Tuning a minibinder against DinB

The starting design is a 64-residue minibinder with three helices, and it has no reliably predicted position on its target, the damage-inducible protein DinB from Flavobacteriaceae. All structures and binding effects described here come from computation, not from measurement.

Target sequence: MKASDLPEIEYPQFYKPYIIALKDLELDQILVHSKSSFLETLSLLKETDLNFRYAKGKWSVAELLIHIIDTERIFQYRVLRLARNDKTKLPGFEQDDYINFSNAENRTLESLIQEFDVVRDSSILLKESLTQSSLEYMGNVSGGSMSVRAILFMLAGHVVHHEKILRERYLNL

Starting binder: VSSAFSEAEREAMRRYFRRRRRRYGLNSPDELMDDFEVHIGPIDDAAALRAYFQYLLDNDDLHR

Predicted structure:
């Protein structure tokens, strides 16, 4: 299934720009492809980049990376619950509040890269474990209706989006 | 307000708008659009979102 084939009823309209940015990428490729792309971008960073903010009120590079990693873990949890046909309503989270407690200023670049690498591999293994029928299961996530496969596309779309931000706003590429 | 957004989406955006504007002094649609793209997500309909942010700025009764 291509990202462009994902039925719009399987995700809230708020997520549509993330899905559209994936164009024709296939579900079986998007997690591996976006992992490789993001790791290549991270290889451009230096340790001294971690505390950089391109403007007042923006996340530092370290905080941006932690946001990506936090979001991956939360989305994996959502994938797991829905794929087990669990109909419990799942809450959202406050991104800025998570960053405030992240201890971002004490992280090393190597530790953040390694953490993303491991967490994305966990996402890939989770996705590989799922049946075709479980990919279509629906649930209430942060007050909206999402399918398991929509959340998997969102894992890729979220990283693709923030990779674009990192390159354009922080690295001036 | 724009029909591109559900009422739940508008409420969530009003809550995030007030928190971030107050905390970081975001006083123009351009600043809000940049903040939204980094801290919230990609922009689908820039004209609609800009208009909504201008509406929120015009109707904000905070002490700014």

Each candidate is made from the best design so far, the incumbent, and compared with it. Mutations always refer to the binder.

The first candidate carries H39E, which puts an acid in helix 2, and P42N, which relaxes the following loop. Without a settled starting pose, none of the original residues has contacts we can trust. The candidate ranks lower than the start, and its own placement is too uncertain to show why.

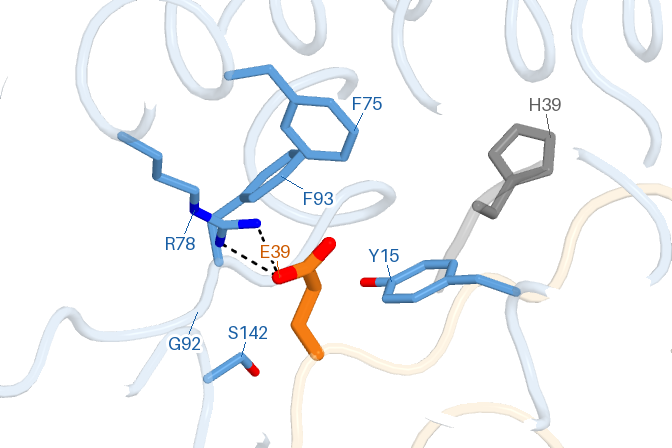
H39E near target Y15, F75 and F93, with the old binder laid onto the new pose (old side chain gray, new one orange, target residues blue). Dashes in these pictures mark polar contacts in a single prediction; some don't hold up in repeat predictions, and the text doesn't count them.

Next come two smaller side chains in helix 2: F36L removes an aromatic ring and E37S a negative charge. The pair underperforms in silico, and the pose stays unresolved.

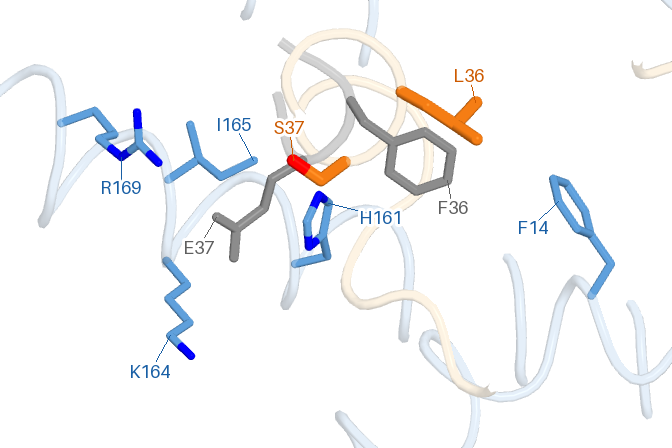
F36L and E37S, with target F14, H161 and R169.

E9S takes an acid off helix 1, while H39W puts a bulkier ring on helix 2. This candidate also ranks lower. Neither glutamate nor tryptophan at position 39 has settled the pose, though neither is tested alone.

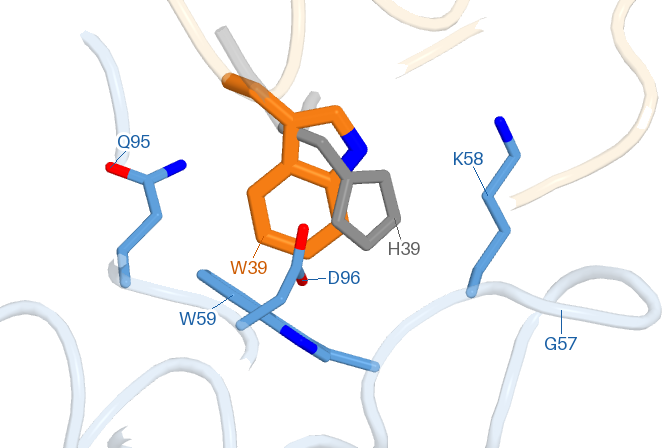
H39W, with target K58, W59 and Q95.

R23L in helix 1 and D35A in helix 2 each exchange a charge for a nonpolar group. The result ranks below the incumbent, with no dependable contacts to explain it.

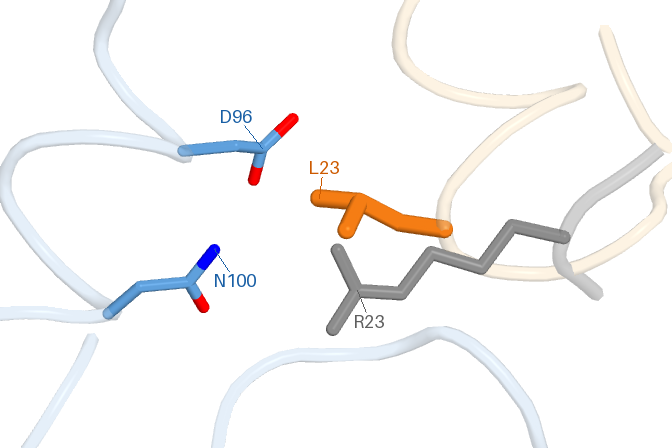
R23L, with target D96 and N100.

Another candidate replaces two aspartates, through D34G in helix 2 and D44Y in the following loop. It underperforms in silico and remains unplaced. Glycine may loosen the helix, but that is only an inference from general chemistry.

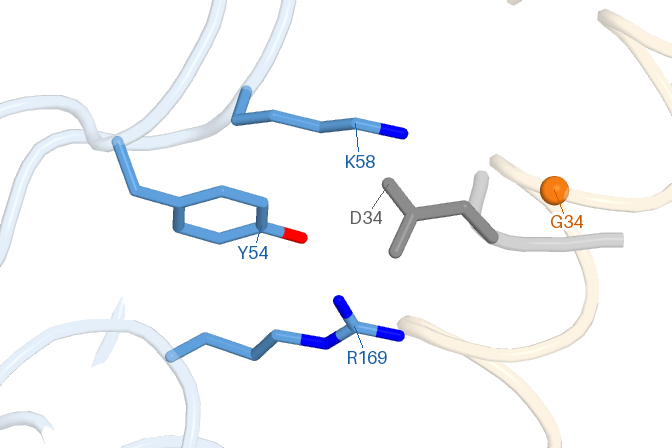
D34G, with target Y54, K58 and R169.

D34F and D35A turn adjacent acids on helix 2 into a hydrophobic patch. Again the ranking is lower and the pose uncertain. Every candidate that removes either aspartate has lost ground, which may mean these charges are useful.

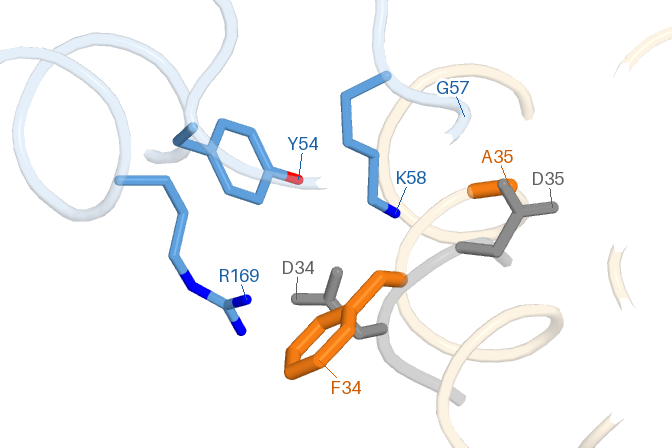
D34F and D35A, with target Y54, K58 and R169.

F36Q makes an aromatic position in helix 2 polar, and G41A adds a methyl group to the loop. Together they rank lower, and no clear interface emerges.

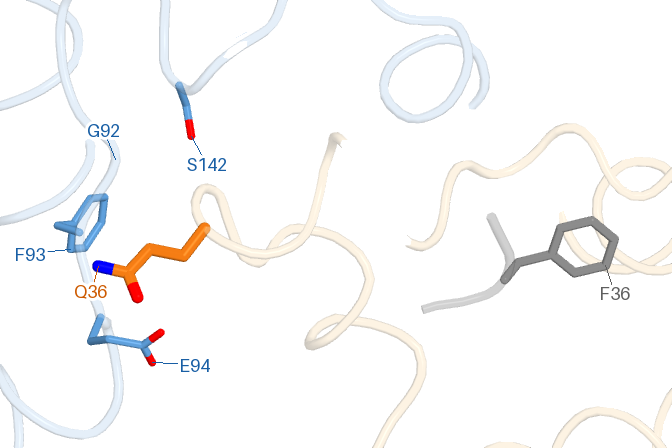
F36Q near target F93 and E94, with the old binder laid onto the new pose.

F36L returns, now with E37L, placing two leucines side by side in helix 2. The incumbent outperforms this candidate in silico. With the pose still unsettled, loss of the ring cannot be separated from loss of the acid.

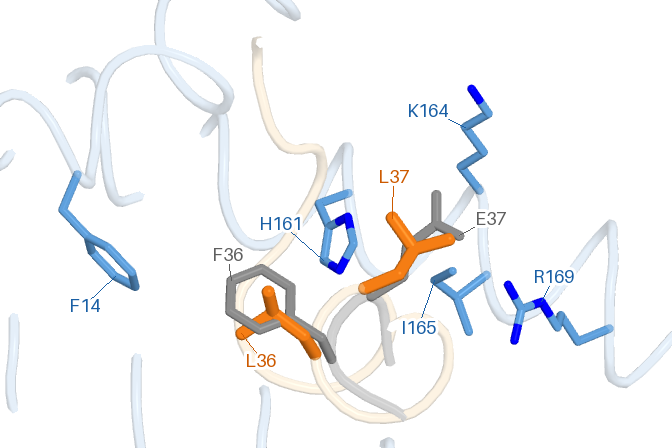
F36L and E37L, with target F14, I165 and R169.

Y24A trims a large aromatic residue from helix 1, and A46E adds an acid to helix 3. This pair ranks lower, offering no reliable geometry to interpret.

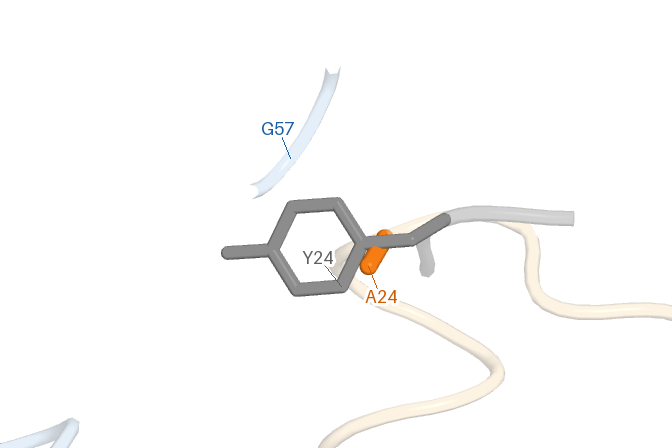
Y24A, with target G57.

Y24D changes the same tyrosine to an acid, while V38A shortens a branched side chain in helix 2. The candidate ranks far higher and becomes the incumbent, so both mutations carry forward. The binder now has a defined pose, with A38 resting against target K58 and D24 grazing target G57. Alanine suits a helix better than valine and may allow a closer approach, while aspartate may suit the positive charge around target K58. Either mutation, or both, could account for the gain.

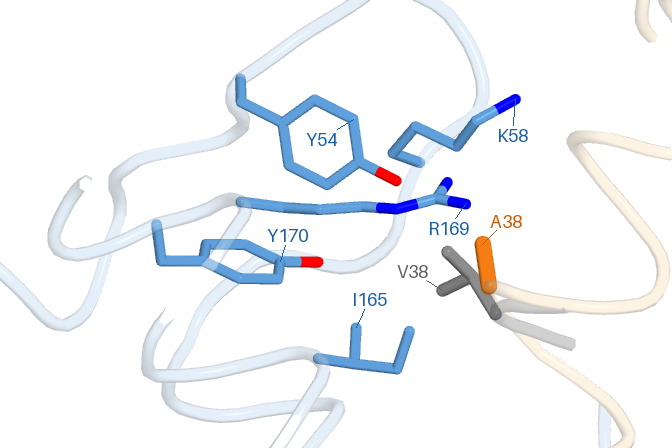
V38A, with target Y54, K58 and R169.

I43R and D44E alter the loop after helix 2, where I43 brushes target P17 and D44 lies against it. The candidate underperforms by a wide margin in silico, and the defined pose disappears. Long, charged side chains may fit poorly beside the nonpolar proline ring.

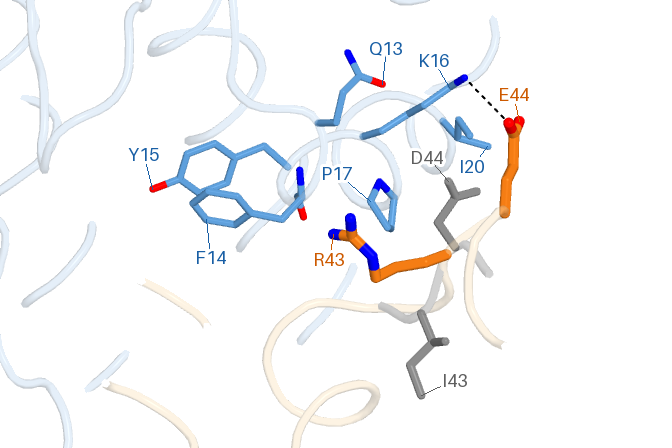
I43R and D44E, with target K16, P17 and I20.

A4G changes an N-terminal loop residue that just reaches target Q13. Its partner, I40D, changes a helix 2 residue that leans on target F14 and hydrogen-bonds through its backbone to target Y18. The pair ranks far lower and can no longer be placed reliably. A plausible cause is the cost of pressing a carboxylate against an aromatic surface, though A4G may contribute.

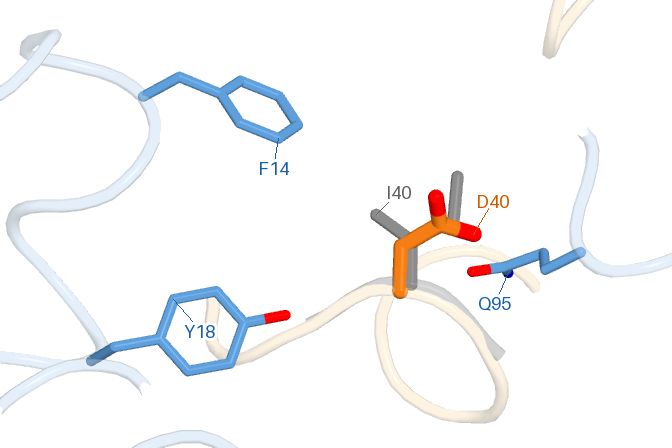
I40D, with target F14, Y18 and Q95.

D24E and E37D preserve charge but alter length. In helix 1, D24 only skims target G57, whereas E37 in helix 2 forms a salt bridge with target R169 and a hydrogen bond from its backbone to target H161. In silico, the candidate underperforms badly, and its pose is uncertain. The shorter aspartate may fail to reach the arginine. That would fit the earlier losses with serine and leucine at position 37, although no candidate isolates this position.

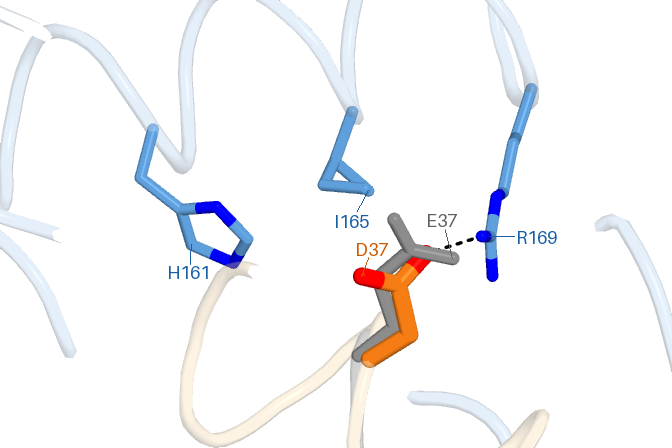
E37D, with target H161, I165 and R169.

Y16A removes a helix 1 ring in light contact with target Q95 and D96, and I43N puts a polar group where the loop grazes target P17. The ranking is far lower, and the pose is lost. Such faint contacts hardly explain the drop. Both replacements tried for I43 sacrifice hydrophobic character, so perhaps it supports the binder's own fold, as Y16 also might.

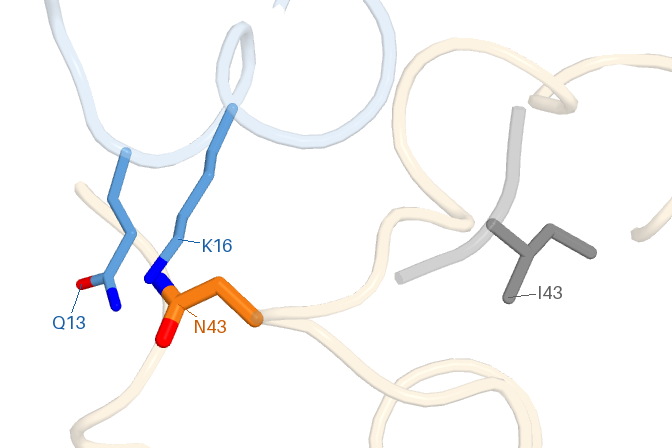
I43N near target Q13 and K16, with the variant laid onto the earlier design's pose.

H39R and G41M come next. In helix 2, H39 sits against target K58 and W59, hydrogen-bonds to the backbone of W59, and uses its own backbone to bond with target Q95. The loop residue G41 makes only glancing contact with target Y18 and H161. This candidate outperforms the incumbent in silico and replaces it.

R39 retains contact with target W59 and the bond to Q95, while gaining a hydrogen bond to the backbone of target G57 and a salt bridge with target D96. M41 nestles among target F14, Y15, P17 and Y18. Elsewhere, binder M13 now meets target F14 as binder I40 leaves it, binder A38 leaves target K58, and binder R23 loses its hydrogen bond to the backbone of target G57. Covering an aromatic patch with flexible methionine and pairing arginine with an acid probably outweigh these losses, but their shares are unknown.

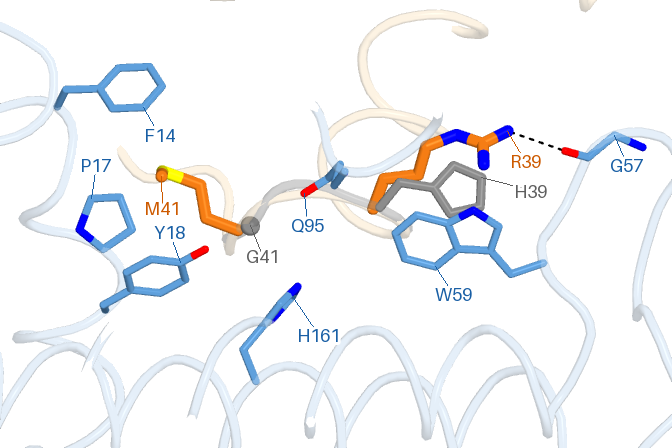
H39R and G41M, with target F14, P17, Y18, G57 and W59.

M13L changes the helix 1 residue lying against target F14, and D44P changes a loop residue that now only brushes target P17 and I20. The candidate ranks higher, and both mutations are kept. L13 and P44 each contact target F14, while binder F36 no longer does. Binder A38 comes to rest on target R169. Target K58 loses a salt bridge with binder D34 and now lies near the like charge of binder R39. Proline may stiffen the loop and, with leucine, enclose the target's phenylalanine well enough to offset those costs.

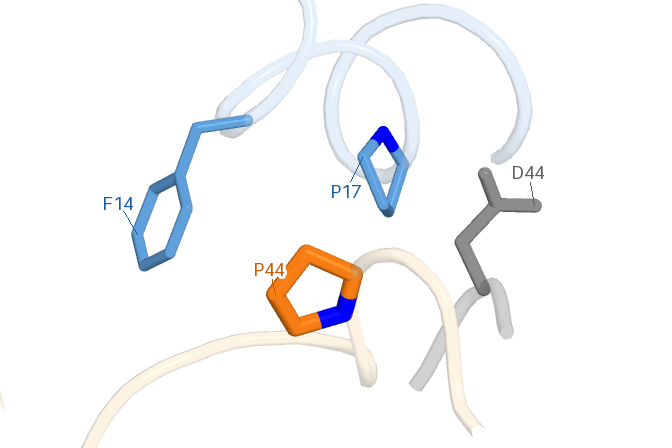
D44P near target F14 and P17, with the old binder laid onto the new pose.

This incumbent is the best design overall. It carries M13L, Y24D, V38A, H39R, G41M and D44P, ranks far higher than the start, and has a confidently predicted interface.

Final binder: VSSAFSEAEREALRRYFRRRRRRDGLNSPDELMDDFEARIMPIPDAAALRAYFQYLLDNDDLHR

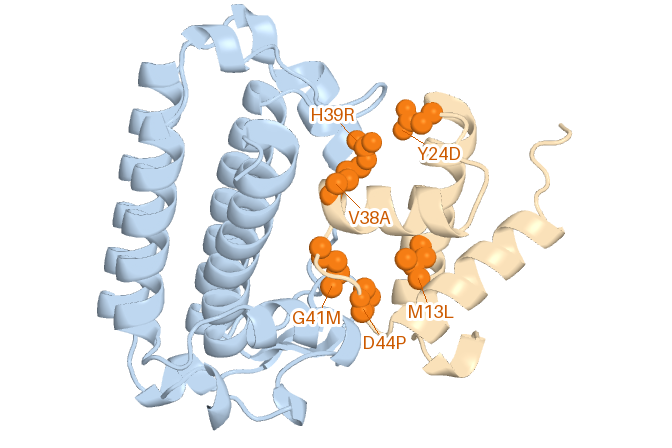
The whole final complex, with the target pale blue, the binder pale orange and side chains that differ from the start as orange spheres.

Against this target, the predictions favor nonpolar cover for its F14, Y15, P17 and Y18 patch, supplied by binder methionine at 41, leucine at 13, prolines at 42 and 44, and phenylalanine at 5. They also favor complementary charges. Binder arginines at 15, 19, 20, 23 and 39 meet the target's E94, D96 and D97, while binder acids at 34, 35 and 37 meet its K58 and R169. Aspartate at 24 and alanine at 38 are favored as a pair. Since every mutation comes with a partner, the cautions are tentative: the predictions argue against shortening E37, stripping the acids from helix 2, or putting polar or charged side chains at binder positions 40 and 43.